# Pairing a minibinder with the edge of a leucine-rich repeat protein

An exposed β-strand poses two chemical problems for a binder. Its backbone amides and carbonyls need hydrogen-bond partners in the correct register, and the side chains on either face need compatible neighbours. In this leucine-rich repeat-containing protein from Actinomycetes, the site combined such a strand, rich in leucine, with adjoining loops and a helix.

Target sequence: MALEHLELWLGVESYGGDHTVADLDGILSGARLPALRRLGLRNSEQQDEVAAAVAAAPVVARLEALSLGMGTLSDRGAEALLSGQPLTHLSALDLGHHFLSDAMAARLRSALPGVAVDVSDQQADDDWLYTAVSE

Starting 90-residue minibinder: DDDDDVVRVTVVVQSRDDPEPREFVFDLPLGTEESAEVDGVRVYAAQSSSPDRSRDVFGGAATVVLGNVRVEVEDPTLTSLTIAFTRVRR

In silico complex, binder last:
């Protein structure tokens, strides 16, 4: 019996004080969660770095849905994601609440035509990047 | 000092046999662990003062490790797991 859907809400000040993006390596390898099909790594102040880690992650090849929204995702993170492994096998990519430009949002939809790409709730103020949920 | 490093770990468990999700909330000072059980679903959560203590407590269902926080779920029909982390002020 194995977990199919995992969501992590990573928060504003990283829990525990010593959290890094490298702490996700166990999840991103996919070795501990062999049945995982849906993964959300959301609400991160380091969302661009999370996106870059996902771009290289072995687990993504077997995912049906990926969520990287609610955090500080900007064009840099989206560029890293598109430069990595193919994502065209996904049924859904949820990036709701983000700091992407209109041009990058269009690039994502164009690059992933069979994928339900959610780029709703665009935040345009790039002087202050913030997560959707903070505490 | 340890009271200032409390993390609230909210664990929402979805089981195949019960359409309603179950919510577990743990307030974990640094170096502590807790567990709870409801209707055959057991959840363990720990905030370790040593980052490399990665031994399964329950085994088998799901183990999620993020930094010094470990969550384990024992549920024979586990389908979905959501974990949220919040800093708690005392």
């Amino acid at each position: 019996m194995a977990l199919e859907h995992l969501e992590l809400w990573l928060g504003v000040e990283s829990y525990g004080g010593d959290h890094t993006v490298a702490d996700l390596d166990g999840i991103l390898s996919g070795a501990r969660l062999p049945a995982l099909r849906r993964l959300g790594l959301r609400n991160s102040e380091q969302q661009d770095e999370v996106a870059a880690a996902v771009a290289a992650a072995p687990v993504v090849a077997r995912l049906e849905a990926l969520s990287l929204g609610m955090g500080t995702l900007s064009d840099r993170g989206a560029e890293a994601l598109l430069s990595g492994q193919p994502l065209t096998h996904l049924s859904a990519l949820d990036l709701g609440h983000h700091f992407l430009s209109d041009a990058m949002a269009a690039r994502l939809r164009s690059a992933l035509p069979g994928v339900a790409v959610d780029v709703s709730d665009q935040q345009a103020d790039d002087d202050w990047l913030y997560t959707a949920v903070s505490e | 000092d340890d009271d200032d490093d409390v993390v609230r770990v909210t664990v929402v468990v979805q089981s195949r046999d019960d359409p309603e999700p179950r919510e577990f909330v743990f307030d974990l000072p640094l170096g502590t662990e807790e567990s709870a059980e409801v209707d055959g679903v057991r959840v363990y959560a720990a905030q370790s003062s040593s980052p490399d203590r990665s031994r399964d407590v329950f085994g088998g269902a799901a183990t999620v490790v993020l930094g010094n926080v470990r969550v384990e779920v024992e549920d024979p029909t586990l389908t979905s797991l959501t974990i949220a982390f919040t800093r708690v002020r005392r």

All structures and binding outcomes described here were computed, and none was measured.

In the starting model, binder strand 7 ran alongside the target strand, with T79, L81, I83 and F85 making backbone hydrogen bonds to target E4, H5, E7 and W9. Binder L78, L81, I83 and V64 lay against the target leucines L3, L6 and L8. Binder L66 reached D23 and L24 of the target helix, and binder D56 formed a salt bridge with target R32. Each step edited the running best, initially this design, and was compared with it.

## Strand 7 and its flanks

In step 1, the L78→I + I83→V variant's predicted affinity stayed level with the running best. Isoleucine at loop position 78 rested on target L3, as leucine had. Valine at 83 preserved the backbone bonds to target E7 and W9 and still met L8. Both edits exchanged one aliphatic residue for another, which probably explains their small joint effect. Neither was retained.

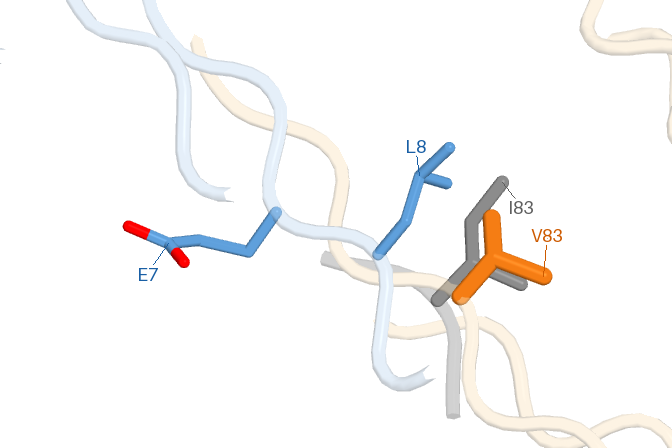
I83→V beside target E7 and L8, with the old side chain in gray, the new one in orange and target residues in blue. These views use one predicted model apiece and draw its polar contacts as dashes; a bond that most other predictions lack is treated as absent in the text.

Step 2 checked I83→V + R87→W in silico, and it looked like a wash. V83 again reproduced the contacts of isoleucine. R87, further along the strand, had lacked a steady partner, whereas tryptophan lay against target Y15 in a shifted pose. The new aromatic contact brought no evident net gain, and the running best stood.

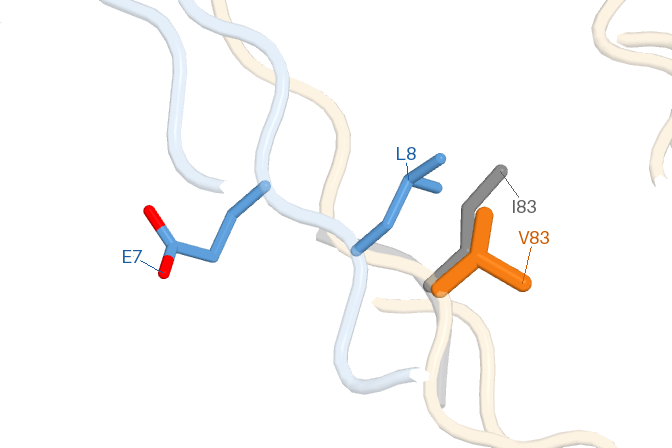
I83→V with target E7 and L8.

Following L66→E + G67→S in step 3, the modelled complex was about equally stable. Position 66, on strand 5, left target D23 and L24 for L10, while the adjacent loop residue 67 went from grazing D23 to lying against target S14. The binder moved, separating its V64 from target L6 and its S80 from target H5. The new contacts may have offset those lost, and the edits were dropped.

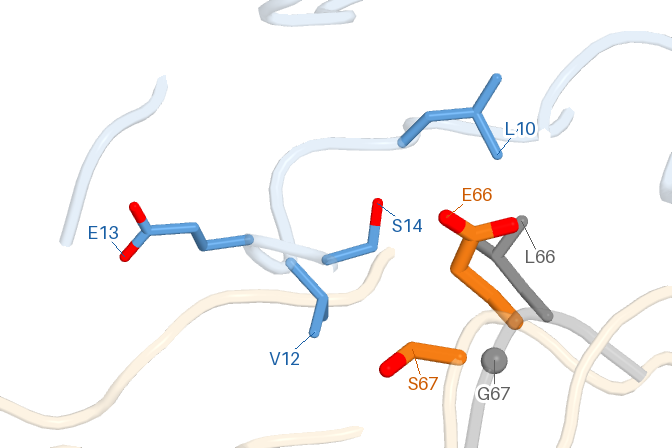
L66→E + G67→S near target L10, V12, E13 and S14, with the old binder superposed on the new pose.

Step 4 evaluated A61→P + I83→T, and the computed verdict was detrimental. Loop residue 61 only brushed target M1 in either form. T83 kept the backbone bonds to target E7 and W9 but lost the side-chain contact with L8. Threonine resembles valine with a hydroxyl in place of a methyl, so the earlier tolerance of valine suggested that this position needed a nonpolar side chain. A cost from the proline could not be excluded. The pair was rejected.

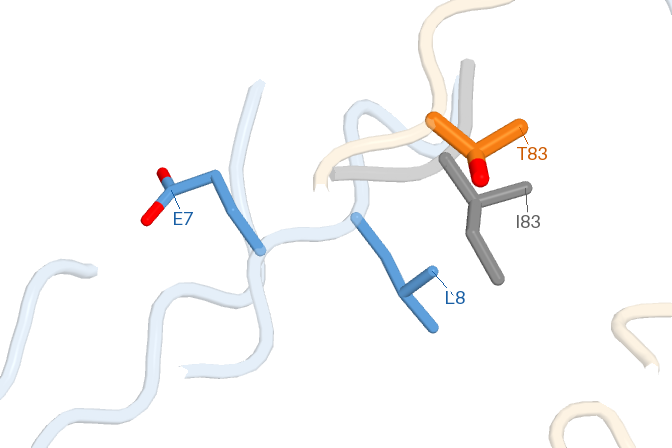
I83→T next to target E7 and L8.

## Strands 4, 5 and 7

In step 5, the Q47→A variant's expected affinity matched that of the running best. Neither side chain at this strand 4 position had a steady contact with the target, so shortening it presumably removed nothing the interface used. Q47 was kept.

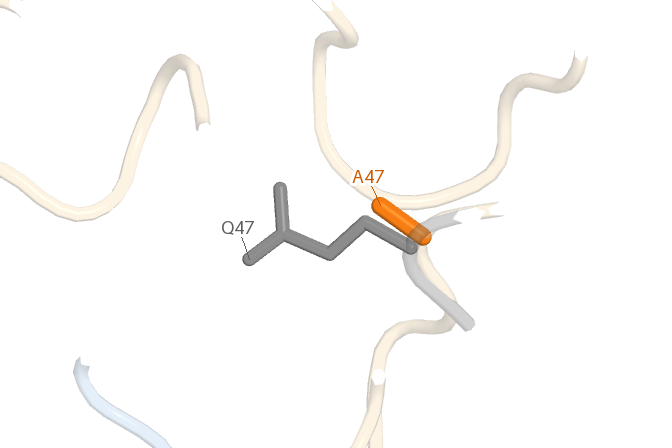
Q47→A, with the old binder superposed on the new pose and no target residue near enough to draw.

Checked computationally in step 6, V65→A + T79→I appeared to make little difference. Alanine gave up the faint contacts of V65 with target D23 and I27, and I79 maintained the backbone bonds to target E4 and H5. As the pose shifted, binder L66 exchanged target D23 for L8, binder V64 left target L6, and the salt bridge from binder D56 to target R32 broke. That ion pair therefore seemed dispensable. The edits were not adopted.

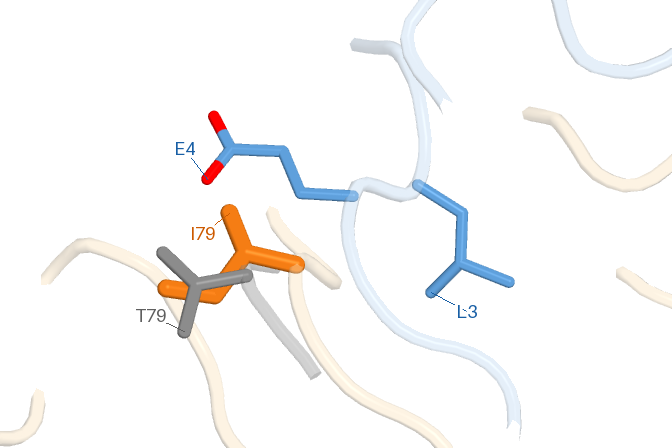
T79→I alongside target L3 and E4.

After T79→V + R87→L in step 7, the complex was predicted to be about as stable as before. V79 bonded to the same target backbone at E4 and H5, and L87, like the arginine, had no lasting partner. The binder shifted, losing the contacts of its V64 and S80 with target L6 and H5. Threonine, isoleucine and valine are all β-branched and suit a strand, which may be why each supported the pairing at 79. The running best was unchanged.

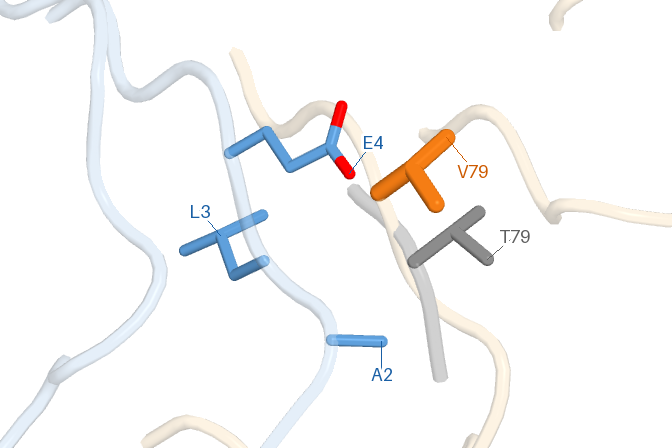
T79→V alongside target A2, L3 and E4.

Step 8 assessed L66→I, and the predicted effect was beneficial. Leucine had lain against D23 and L24 of the target helix, whereas isoleucine met L8 on the target strand. Branching at the β-carbon may have both suited strand 5 and directed the side chain toward a wholly nonpolar partner. Reaching L8 was probably not the full explanation, since L66 had done so in step 6 without a net gain. This variant became the running best.

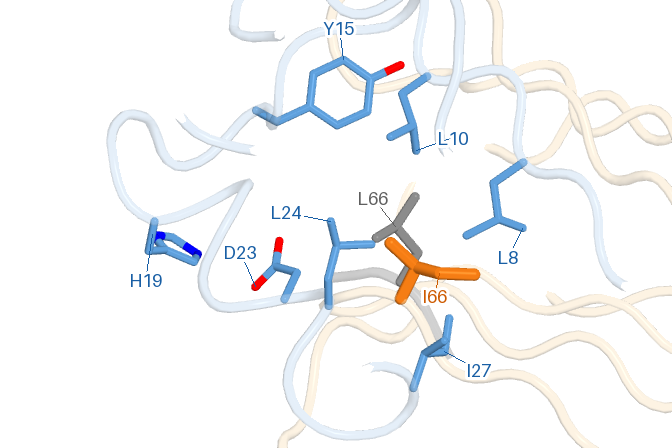
L66→I among target L8, L10, Y15, H19, D23, L24 and I27.

## Around the target's N-terminus

In step 9, the P76→L + L81→H variant's computed affinity rose above the running best. In the loop before strand 7, P76 had scarcely reached target M1. Leucine settled against M1 and formed a backbone hydrogen bond with target A2. Unlike proline, leucine has an amide hydrogen and a less constrained backbone, either of which could have helped. H81 retained the backbone bonds to target H5 and E7 and the contact with L3, but lost L6.

The pose also shifted. Binder R16 gained a salt bridge with target E4, binder A62 met target M1, and binder V64 moved from target L6 to L8, while binder I66 and L78 lost their close contacts with target L8 and L3, respectively. This step alone could not apportion the gain, and both edits were carried forward.

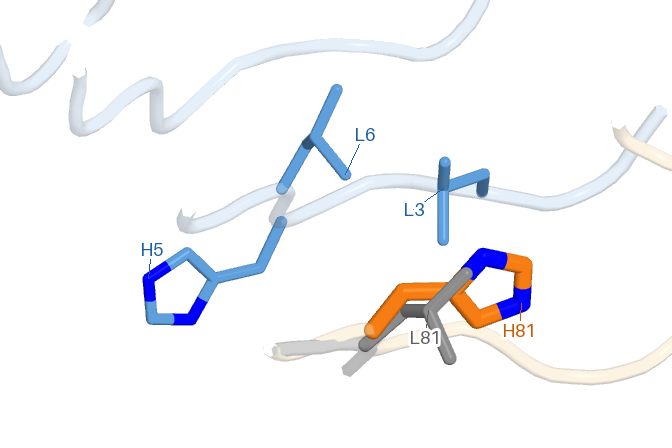
L81→H with target L3, H5 and L6.

Step 10 tested T63→S + H81→L in silico, and it looked neutral. Serine on strand 5 lost the marginal contact of T63 with target R32. The restored L81 kept the backbone pairing and met target L6 instead of L3, which binder L78 covered again. Binder A62 and L76 left target M1, and binder V64 left target L8. These alternative nonpolar arrangements seemed comparable, and the running best remained.

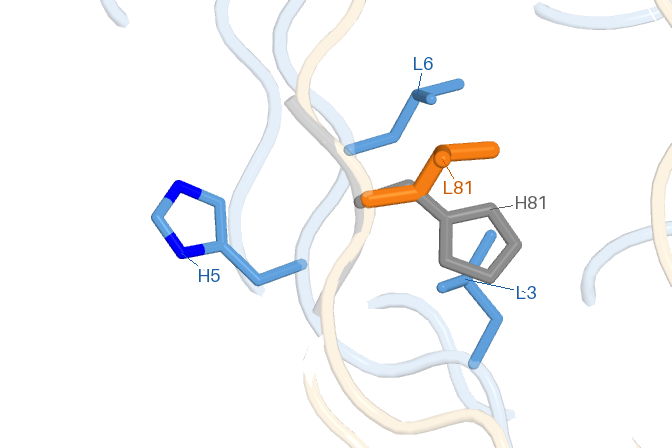
H81→L with target L3, H5 and L6.

Following L78→V in step 11, the modelled complex was far less stable. L78 had only skimmed target A2 and L3, and valine skimmed A2 alone. The larger changes lay elsewhere: the pose shifted, binder A62 and L76 came away from target M1, and binder G67 lost a backbone hydrogen bond to target D23. Because isoleucine had been tolerated in step 1, albeit in an earlier design, reduced size was a likelier cause than β-branching. L78 may have helped to shape the loop, and it was kept.

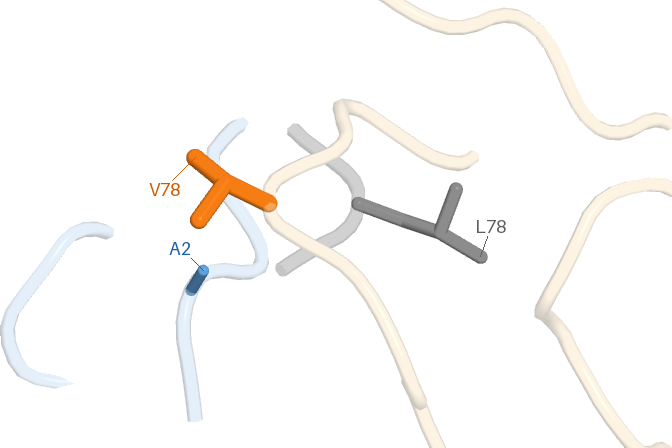
L78→V near target A2, with the old binder superposed on the new pose.

Step 12 evaluated H81→L alone, and the computed verdict was inconsequential. Leucine again traded target L3 for L6 with its backbone bonds intact, and binder L78 returned to L3. Histidine thus appeared unnecessary for the gain in step 9, which pointed to P76→L. However, binder L76 here lost its contacts with target M1 and A2, and binder T79 its side-chain contact with target E4, without evident cost. The contacts therefore did not fully explain the benefit of L76. H81 stayed in place.

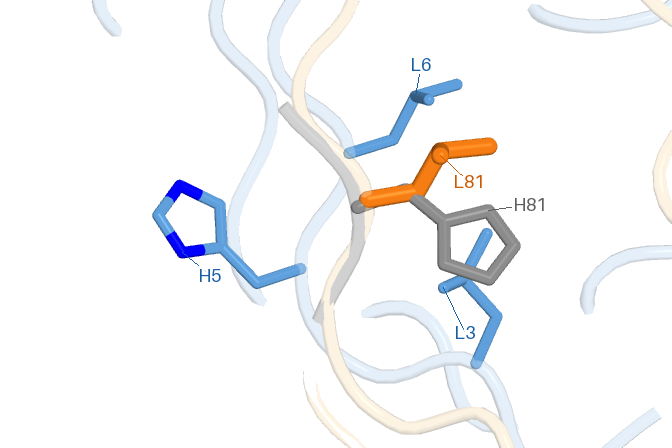
The single edit H81→L beside target L3, H5 and L6.

## Along strand 7 and away from the pairing

In step 13, the R87→L variant's predicted affinity sank far below the running best. By this stage R87 donated a hydrogen bond to target S14 and lay against target E135. Leucine can neither make that side-chain bond nor complement an acidic neighbour, and the variant could not be placed reliably on the target. The same edit had been tolerated in step 7, when R87 had no steady partner, so the arginine's value apparently depended on the pose. It was retained.

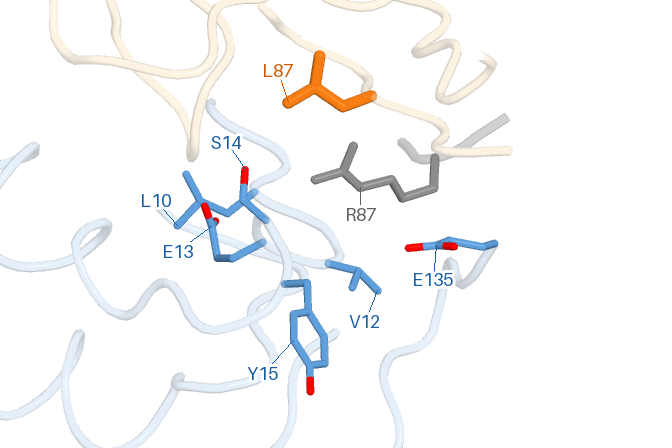
R87→L near target S14, Y15 and E135, with the variant superposed on the earlier design's pose.

Checked in silico in step 14, T86→R looked like a severe downgrade. T86 had made only slight contact with target V133, and the variant yielded no dependable binding geometry. A long, charged side chain might have crowded that neighbour or supported the strand less well, but so faint a contact did not account for the loss. The edit was discarded.

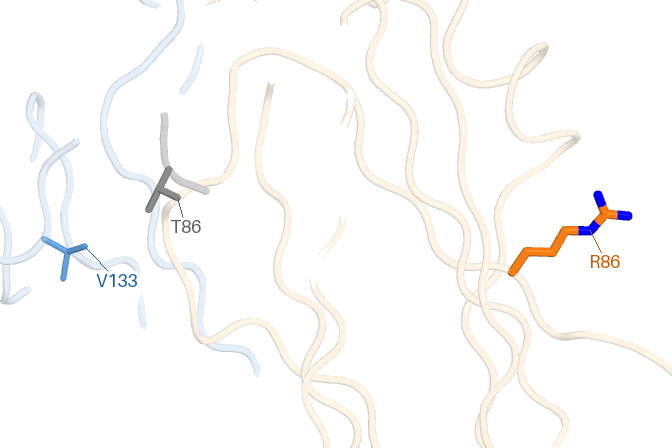
T86→R near target V133, with the variant superposed on the earlier design's pose.

With F58→M in step 15, the complex was computed to be about equally stable. This loop position had no steady target contact as either residue. Binder R87 lost its contact with target E135, suggesting that this was not an essential part of the arginine's role. F58 was kept.

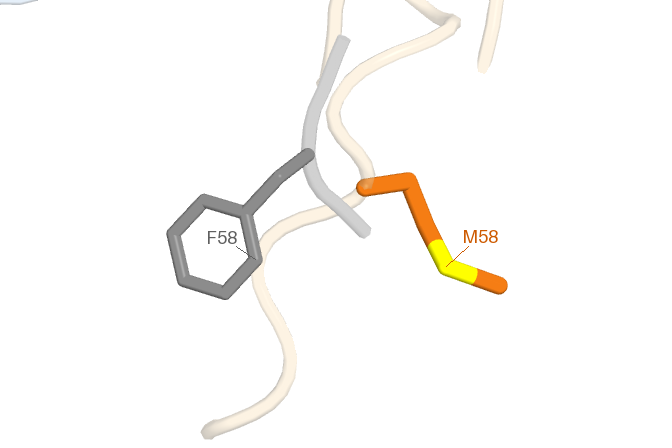
F58→M, with no target residue close enough to be shown.

Step 16 assessed H81→S, and the predicted effect was strongly detrimental. H81 had covered target L3 while pairing with H5 and E7, but the serine variant had no well-defined placement. Since histidine and leucine had both served, the requirement was probably enough bulk to cover the target's leucines, which serine lacks. The running best stood.

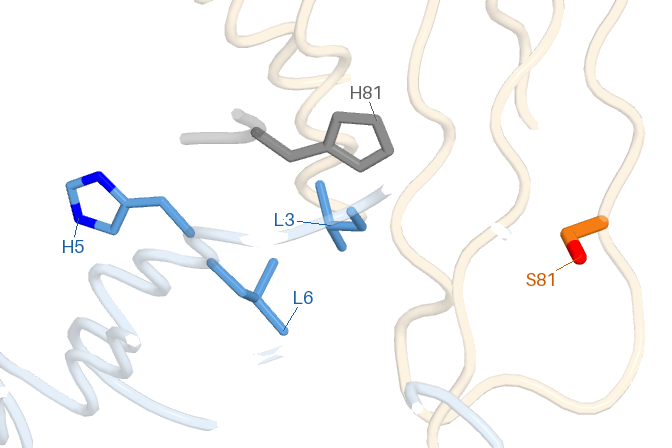
H81→S by target L3, H5 and L6, with the variant superposed on the earlier design's pose.

In step 17, the A45→V + L78→V variant's expected affinity fell far below the running best. Position 45, on strand 4, made no steady target contact before or after, and V78 again only grazed target A2. In the shifted pose, binder S80 gained a hydrogen bond and close contact with target E4, and binder I83 reached target L6. However, binder L76 lost target M1 and A2, and binder T79 lost its backbone bond to E4. L78→V had been damaging alone and was the likely cause, with no apparent rescue from A45→V. Neither edit was kept.

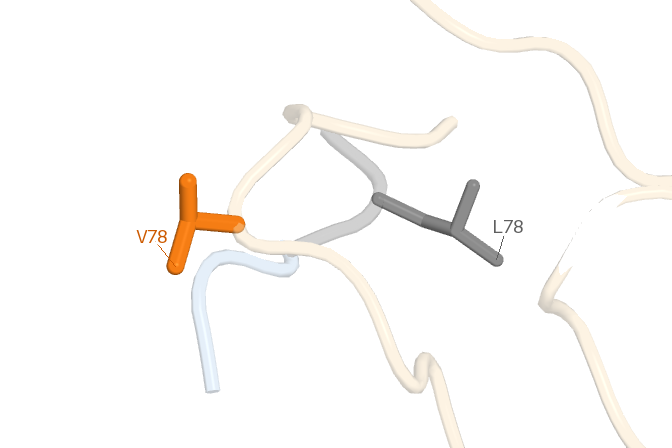
L78→V, with the old binder superposed on the new pose and no target residue within drawing range.

## The resulting complex

The best design overall was that of step 9, carrying L66→I + P76→L + L81→H. It was predicted to bind better than the start, with a confidently modelled interface in which binder I66 lay against target L10.

Its sequence: DDDDDVVRVTVVVQSRDDPEPREFVFDLPLGTEESAEVDGVRVYAAQSSSPDRSRDVFGGAATVVIGNVRVEVEDLTLTSHTIAFTRVRR

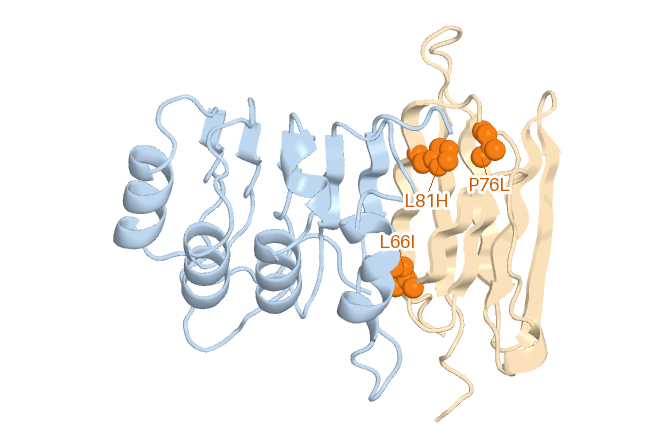
The whole final complex, with the target in pale blue, the binder in pale orange and side chains that differ from the start as orange spheres.

## What the target asks of a binder

The predictions favored a strand paired with target E4, H5, E7 and W9 through the backbone of binder positions 79, 81, 83 and 85. Position 79 accepted each β-branched residue tried. Position 81 needed bulk, either histidine or leucine, against target L3 or L6, and position 83 appeared to need a nonpolar residue, isoleucine or valine, against target L8. On the strand's other face, binder T82 and A84 lay against target E7 and W9.

Around this core, the models favored isoleucine at 66 near target L8 and L10, leucine at 76 near target M1, and a full-sized leucine at 78. Arginine at 87 mattered once it reached target S14. Binder R16 and G67 added polar contacts with target E4 and D23, although neither was tested alone.

The predictions argued against valine at 78, serine at 81, arginine at 86, leucine at 87 in the final pose and, less certainly, threonine at 83. Edits at 47 and 58, which had no steady contact with the target, changed little, but the results at 78 and 86 indicated that a faint contact did not make a position safe to edit.